Fitting an antibody to the small subunit of exodeoxyribonuclease 7

The small subunit of exodeoxyribonuclease 7 from Chloroflexota poses a problem of mixed chemistry. Along its helices and an adjoining loop, greasy leucines and isoleucines lie among glutamates, lysine and arginine. A binder has to cover the nonpolar surface without stripping water from charges it cannot pair.

The target sequence: MAKTDKTPLALTYEQAFSELESIVEAMENQQQPLDETMKLFERGQILSQHCTSLLDNAELRIKELNTSKSSLDKED

The starting antibody Fv: VH: QVQLVQSGAEVKKPGASVKVSCKASGYTSTYSYDHWVRQAPGQGLEWMGLIFPDIGVTKYAPRLQDRVTMTRDTSTSTVYMELSSLRSEDTAVYYCARVDFGYDPSRFYWGQGTTVTVSS VL: DVVMTQSPLSLPVTLGQPASISCKSSQSLDGFLGNSVLNWFQQRPGQSPRRLIYEASRRDSGVPDRFSGSGSGTDFTLKISRVEAEDVGVYYCMQELHDPHTFGQGTRLEIK

Folding the sequences together gives this model.
Amino acid sequence: MAKTDKTPLALTYEQAFSELESIVEAMENQQQPLDETMKLFERGQILSQHCTSLLDNAELRIKELNTSKSSLDKED
Amino acid sequence: QVQLVQSGAEVKKPGASVKVSCKASGYTSTYSYDHWVRQAPGQGLEWMGLIFPDIGVTKYAPRLQDRVTMTRDTSTSTVYMELSSLRSEDTAVYYCARVDFGYDPSRFYWGQGTTVTVSS
Amino acid sequence: DVVMTQSPLSLPVTLGQPASISCKSSQSLDGFLGNSVLNWFQQRPGQSPRRLIYEASRRDSGVPDRFSGSGSGTDFTLKISRVEAEDVGVYYCMQELHDPHTFGQGTRLEIK
């Protein structure tokens, strides 16, 4: 069974971004009915949030490494 | 547990069109896409394009973009690849392959292949 | 198009010995967060392909641990630590970072 009803667990930044680019190109063609355009927009928002989540996780990891280094420096 | 079942073999004349279907049995997430890949006899794999079945958005290989159309029918969980203006060099086995990102790791499924023969 | 060059194209191997297949791309396959967007597929005789490795080094579900992938940038390697009879087939690398997606030419692995 598919596990996620929000964001796919295995979707990498590159895969999400690639789909997002394809959605933007489809929307720019301006030949889509309104309901299809809304579906593309909603999907694009979900993919954009997934990309942001992946970037936030990467940023958190960097902060954890810097916090460990900062704690060592403070002992002086 | 997902199977991709493709339509049967086809024999076509040059200049005709062929439409191959690929039906997913079993549940797949809305975060999936289907590659279409072909393999000429004794040759390697050639990427033709992909479709995101939930939203119907496509990407095509530039060499084929003037002749290939990919569509889907969400009510039957089926995607289609149509290749027009067939030539003898289009003789190949045509595969659909789905990547489903609703799992970790993602699930990658291949259809059984559809042989298309283009001959005079 | 990104050209994917595999070597060797034919790889005869004695059962139980290691095998190594190279794949070089004409452009970097490094993703934004450092993931390499490279897959390895195995096609056994008469069968559809199956994915072995994704993101250059991650084994797919159900793939034996004698298969491993490595590399980054433009240079990638698939290794089989101990070749078994069931490993006969053609192996392809595939990149999914650049449009169009492209495959290597394939490496035919045979038992001596």

Every structure and binding outcome here comes from computation rather than experiment. Binder residues carry HC or LC for heavy or light chain, unprefixed residues belong to the target, and numbering is sequential along each chain. Each variant is built on the best design so far, the incumbent.

The first change is HC I55D + G102I. HC Ile55, in CDR-H2, rests against Ile23, Leu40 and Arg43, while HC Gly102, in CDR-H3, grazes Lys3 and Pro8. The predicted outcome for binding is a steep decline, with no reliable placement on the target. Burying a carboxylate among hydrophobic side chains is a plausible cause, though either mutation could contribute.

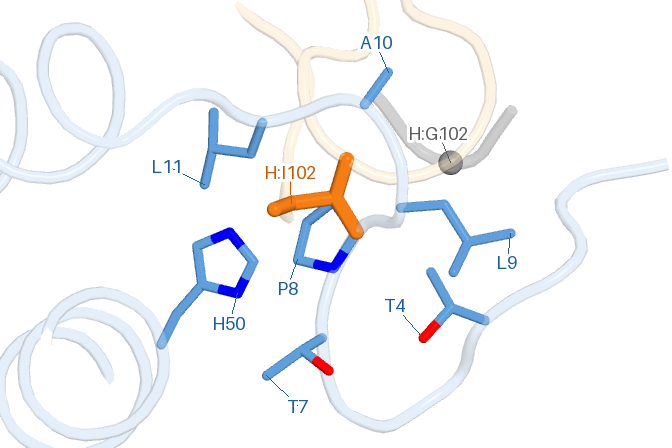
HC G102I overlaid on the incumbent's pose near Pro8 and Leu9, with the old residue gray, the new one orange and target residues blue. Here and below, any dashes link polar atoms that lie close in one sampled model; the text follows the consensus of the predictions, so the two can differ.

HC K59F + G102L replaces a lysine hydrogen-bonded to Ser18, along with the same glycine. It leaves the antibody a weaker predicted binder. The bound arrangement is uncertain, but phenylalanine cannot supply that hydrogen bond, which may explain part of the cost.

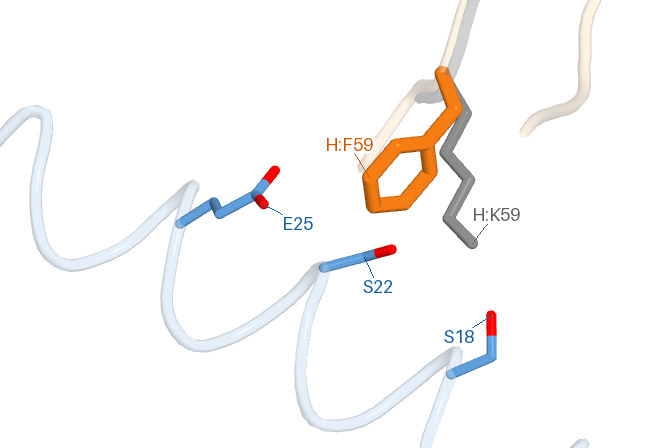
HC K59F overlaid on the incumbent's pose, with Ser18, Ser22 and Glu25.

In CDR-H1, HC Y27P + Y31L removes two tyrosines, the first without a lasting target contact, the second lying against Pro8, Arg43 and Leu47. The prediction flags a possible affinity loss. No dependable complex emerges, so the reasons are guesses: proline may distort the loop, or leucine may cover less than the ring.

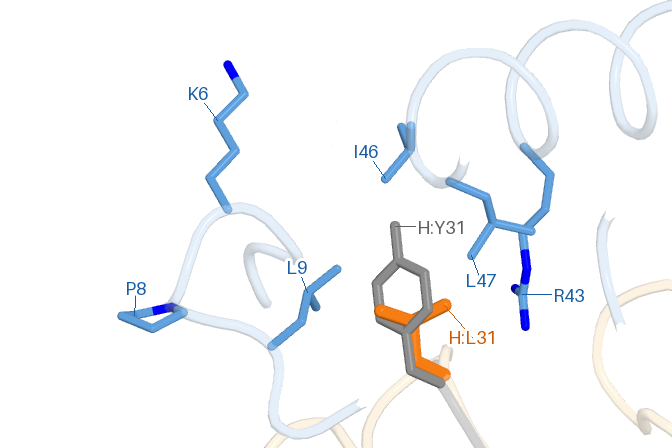
HC Y31L with Pro8, Arg43 and Leu47.

Next comes HC Y31W + LC V37Y, changing the tyrosine on Arg43 and a CDR-L1 valine that touches Glu14. The computed outcome for binding is a large improvement, and this becomes the incumbent. HC Trp31 keeps the tyrosine's partners, adds Thr7 and Ile46, and hydrogen-bonds to the Lys6 backbone. LC Tyr37 lies across Thr12, Glu14 and Gln15, hydrogen-bonding to the first two. HC Phe101 also gains backbone hydrogen bonds with Leu9 and Ala10. Both larger rings probably help by combining coverage with polar bonding, but their shares cannot be separated.

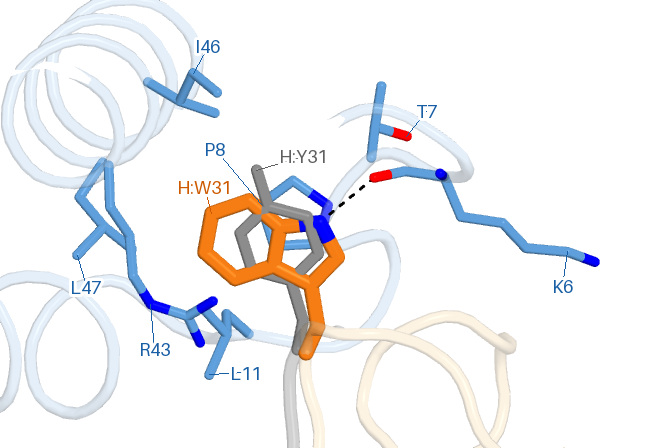
HC Y31W with Lys6, Arg43, Ile46 and Leu47.

HC F52A + G102E alters a CDR-H2 ring resting on Glu19 and the glycine now skimming Thr7 and Leu9. The pair is expected to leave a far weaker binder. No convincing docked structure results. Alanine may open a cavity, while glutamate may cost the loop flexibility or bring an unpaired charge.

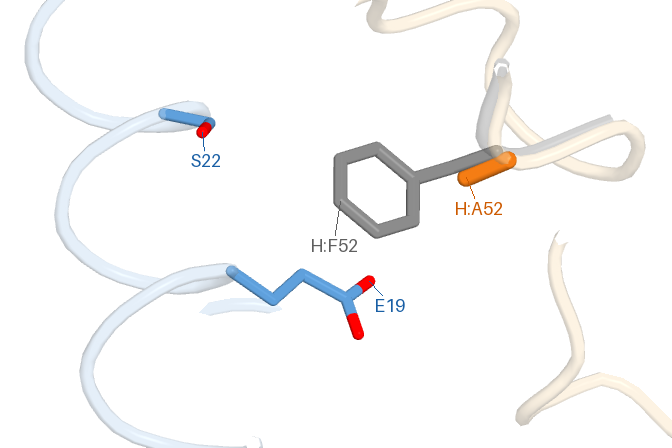
HC F52A overlaid on the incumbent's pose, with Glu19 and Ser22.

HC S106V + LC Y37H swaps a CDR-H3 serine that just reaches Ala10 and the tyrosine bonded to Thr12 and Glu14. The computed flag is a possible no-op for affinity, so the incumbent stays. HC Val106 settles against Ala10, while LC His37 keeps the packing and the Thr12 bond but loses those to Glu14. A smaller polar ring may suffice, or added packing elsewhere may compensate.

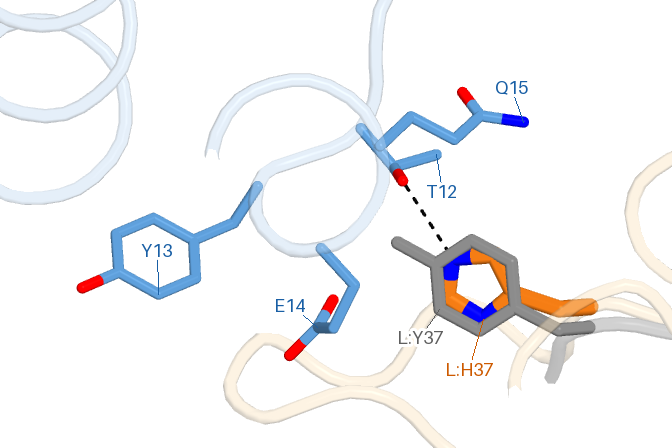
LC Y37H with Thr12, Glu14 and Gln15.

The next change is HC I55V + G102Y. The isoleucine contacts Ile23, Lys39, Leu40 and Arg43, while the glycine hardly meets the target's loop. The predicted outcome is an improvement, and both mutations carry forward. HC Val55 retains Leu40 and Arg43, HC Tyr102 leans on Pro8, and HC Trp31 trades Pro8 for Leu9 and Leu11, although HC Phe101 loses its Leu9 bond. Aromatic rings pair well with proline, and valine stays nonpolar, which together may explain the gain.

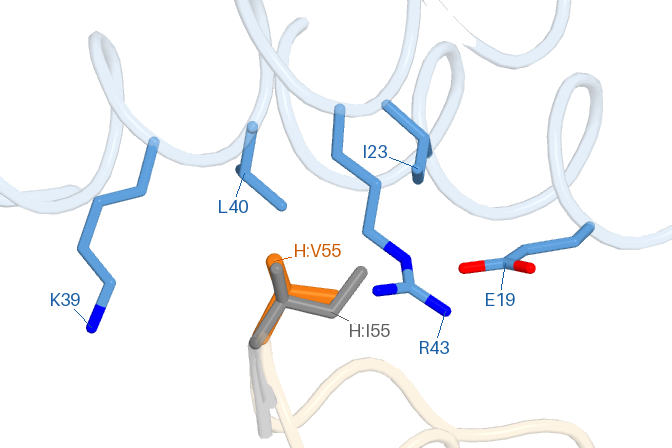
HC I55V with Ile23, Lys39, Leu40 and Arg43.

HC T30D + F52V changes a CDR-H1 threonine whose backbone bonds to Arg43, plus the phenylalanine on Glu19. It leaves a stronger predicted binder, the new incumbent. Both contacts survive, and others appear: HC Val57 with Ile23, HC Tyr103 with Pro8, and LC Leu33 with Leu55. Valine may allow closer seating while filling more space than alanine. Aspartate may suit the nearby positive charge, though it shows no salt bridge.

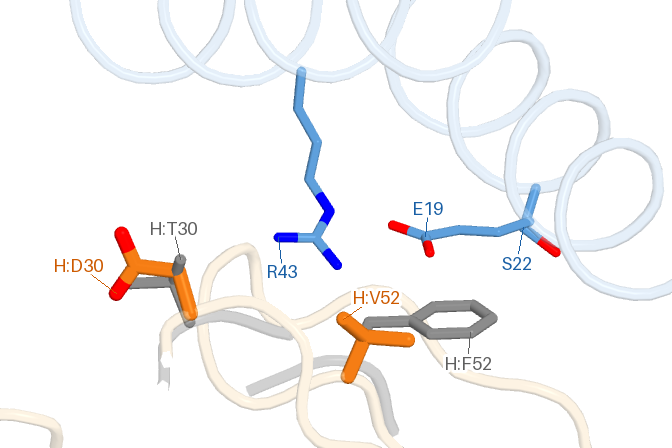
HC T30D + F52V with Glu19, Ser22 and Arg43.

HC Y33F + LC E55L involves a CDR-H1 tyrosine that touches Leu11 and hydrogen-bonds to Glu19, and a CDR-L2 glutamate at the fringe of Thr12. The prediction flags a possible large affinity loss. The antibody finds no trustworthy position. Removing the hydroxyl could leave Glu19 covered without a partner, although the light-chain mutation may also matter.

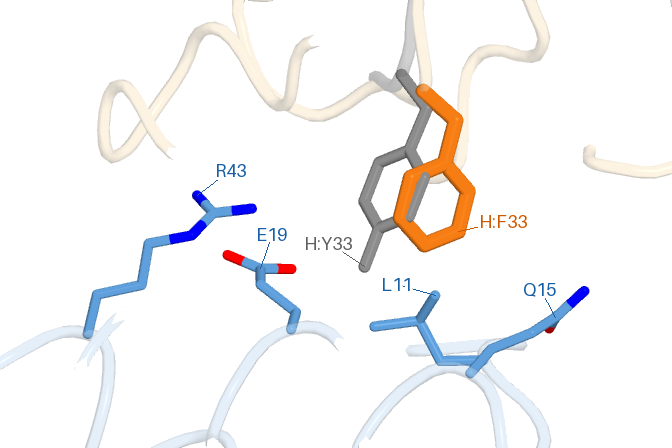
HC Y33F overlaid on the incumbent's pose, with Leu11 and Glu19.

Another change is HC D30L + F101S. The aspartate holds Arg43 through its backbone, and the CDR-H3 phenylalanine sits against Leu11 and Gln15 while bonding backbone to backbone with Ala10. The modelled outcome for binding is a decline. Both backbone bonds persist, but HC Ser101 misses Gln15, and packing on Arg43 and Pro8 thins elsewhere. Losing the ring's bulk, the negative charge or both probably loosens the fit.

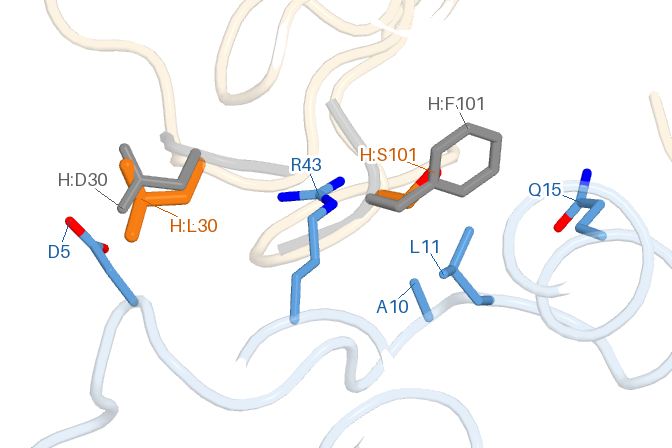
HC D30L + F101S with Ala10, Leu11, Gln15 and Arg43.

HC V52R + F101I replaces the valine against Glu19 and that same ring on Leu11 and Gln15. The result is a far weaker computed binder. HC Arg52 forms a salt bridge with Glu19 but approaches the like-charged Arg43. HC Ile101 keeps only Leu11, and HC Asp54 loses its Lys39 salt bridge. Repulsion and lost contacts seem to outweigh the new ion pairs, including one between HC Arg72 and Glu36.

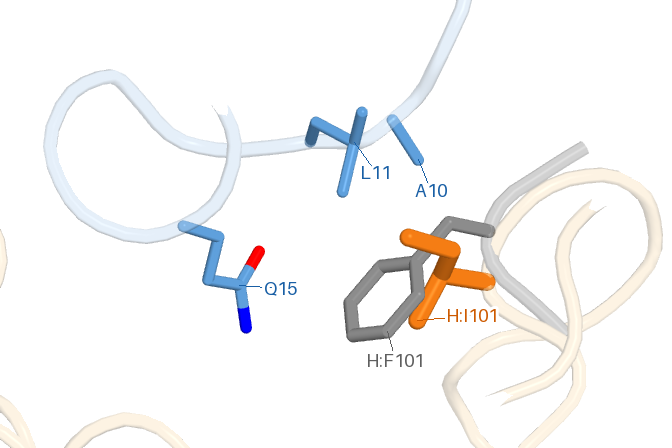
HC F101I with Ala10, Leu11 and Gln15.

HC W31Y + F101Y exchanges two aromatics: the tryptophan spanning Leu9, Leu11, Arg43, Ile46 and Leu47, and the phenylalanine beside Gln15. The flag here is little predicted change in affinity, and neither mutation is kept. HC Tyr31 reaches only Leu9 and Arg43, whereas HC Tyr101 adds a hydrogen bond to Gln15 and packing against Ala10. The loss and gain may cancel.

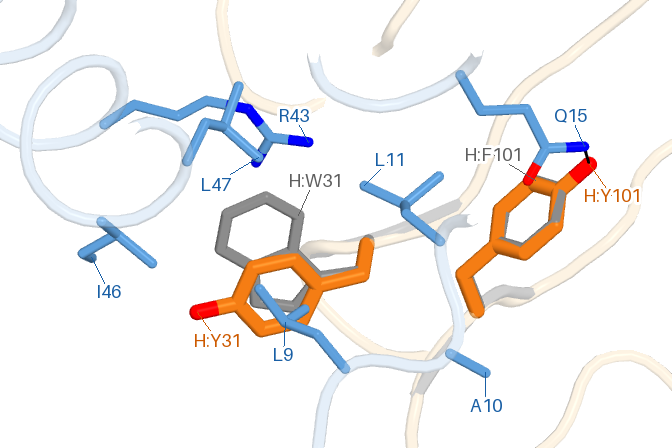
HC W31Y + F101Y with Leu9, Gln15, Arg43 and Leu47.

In CDR-H2, the change HC V55W + K59Q replaces the valine nestled against Lys39, Leu40 and Arg43 and the lysine bonded to Ser18. The expected outcome for binding is a sharp decline, with no well-defined complex. Tryptophan may be too bulky here, and the shorter glutamine may not reach Ser18.

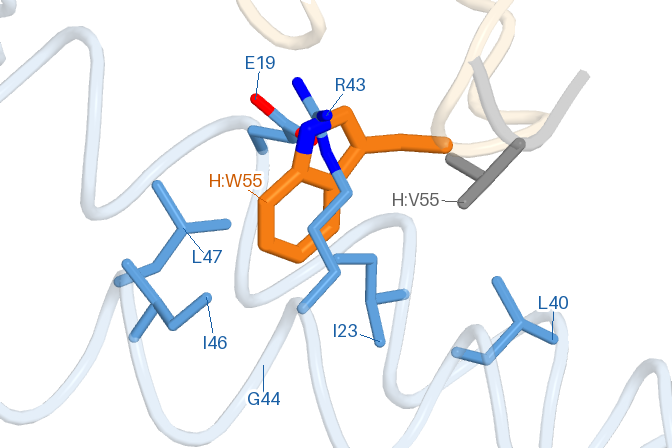
HC V55W overlaid on the incumbent's pose, with Ile23, Leu40 and Arg43.

LC G31E + F32I alters a CDR-L1 glycine brushing Glu14 and a phenylalanine that covers Tyr13 and Leu55 while its backbone bonds to Glu14. It leaves the antibody a weaker modelled binder. LC Glu31 puts negative charge beside Glu14, and LC Ile32 scarcely reaches Tyr13. Both repulsion and lost aromatic packing are likely costs.

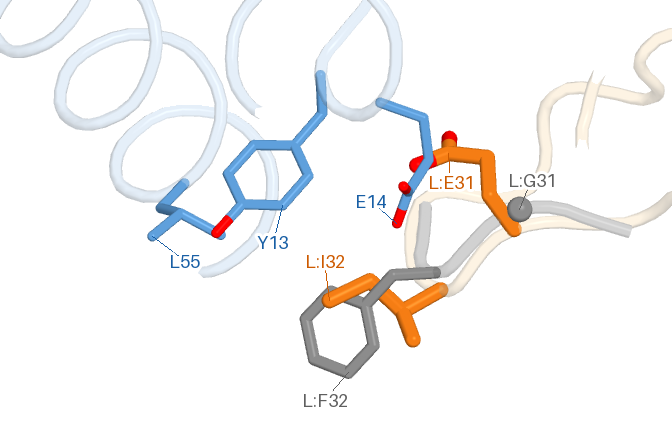
LC G31E + F32I with Tyr13, Glu14 and Leu55.

HC Y103F + LC L97H changes a CDR-H3 tyrosine holding Pro8 through packing and a backbone hydrogen bond, and a CDR-L3 leucine against Glu14. The prediction flags a possible no-op for affinity, and the incumbent remains. The replacements preserve all these contacts, suggesting that this hydroxyl is dispensable and that the leucine's place tolerates a polar ring.

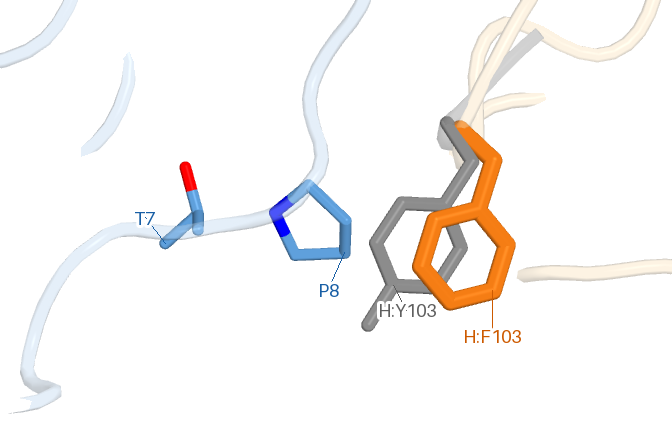
HC Y103F with Thr7 and Pro8.

The change HC W31D + V57T replaces the tryptophan bridging the Leu9 loop and the Arg43 helix, plus a CDR-H2 valine on Ser22 and Ile23. The predicted outcome for binding is a large decline. HC Thr57 keeps both partners. HC Asp31 gains a salt bridge to Arg43 but abandons Leu11, Ile46 and Leu47, while HC Asp30 and HC Asp54 lose their bonds to Arg43 and Lys39, respectively. One ion pair apparently cannot repay so much disruption.

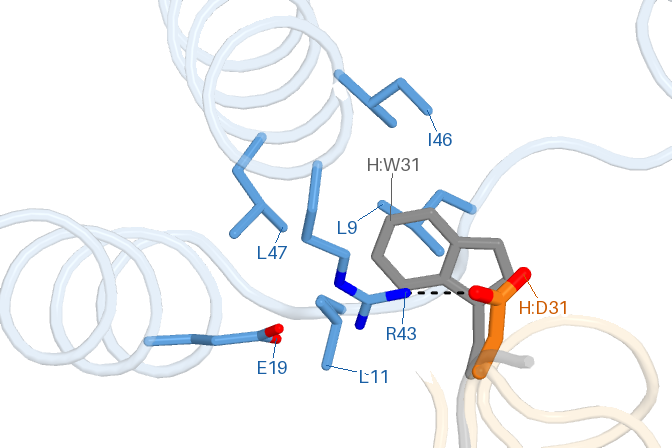
HC W31D with Leu9, Leu11, Arg43, Ile46 and Leu47.

The best design overall carries HC T30D + Y31W + F52V + I55V + G102Y and LC V37Y, and its predicted binding ranks far above the start's.

Its sequence: VH: QVQLVQSGAEVKKPGASVKVSCKASGYTSDWSYDHWVRQAPGQGLEWMGLIVPDVGVTKYAPRLQDRVTMTRDTSTSTVYMELSSLRSEDTAVYYCARVDFYYDPSRFYWGQGTTVTVSS VL: DVVMTQSPLSLPVTLGQPASISCKSSQSLDGFLGNSYLNWFQQRPGQSPRRLIYEASRRDSGVPDRFSGSGSGTDFTLKISRVEAEDVGVYYCMQELHDPHTFGQGTRLEIK

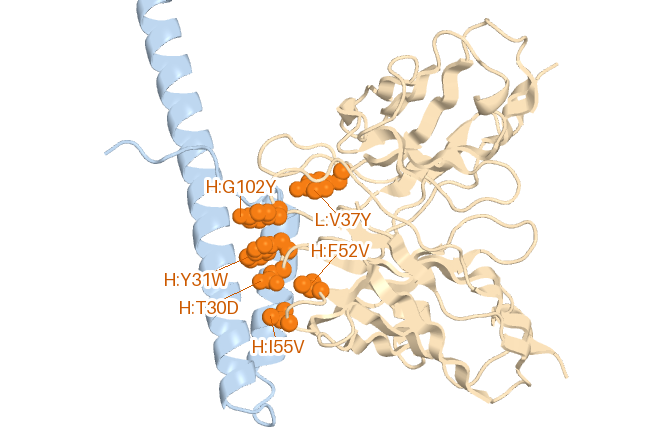
The final complex, with the target pale blue, the binder pale orange and side chains that differ from the start as orange spheres.

Because the mutations come in pairs, what this target wants at each position is an inference. The predictions favor broad aromatic coverage: HC Trp31 between loop and helix, phenylalanine or tyrosine at HC 101 over Leu11 and Gln15, rings at HC 102 and 103 against Pro8, and LC Phe32 on Tyr13 and Leu55. At HC 52 and 55, they favor compact, nonpolar valines.

They also favor partners for the target's polar groups: a hydrogen-bonding ring at LC 37 beside Thr12 and Glu14, HC Tyr33 for Glu19, HC Lys59 for Ser18, and HC Asp54 for Lys39 and Arg43. They disfavor acids at the hydrophobic contacts of HC 31 and 55, alanine at HC 52, great bulk at HC 55, and like charges beside Glu14 or Arg43. On this surface, the designs expected to bind best pair the charges while keeping the packing around them intact.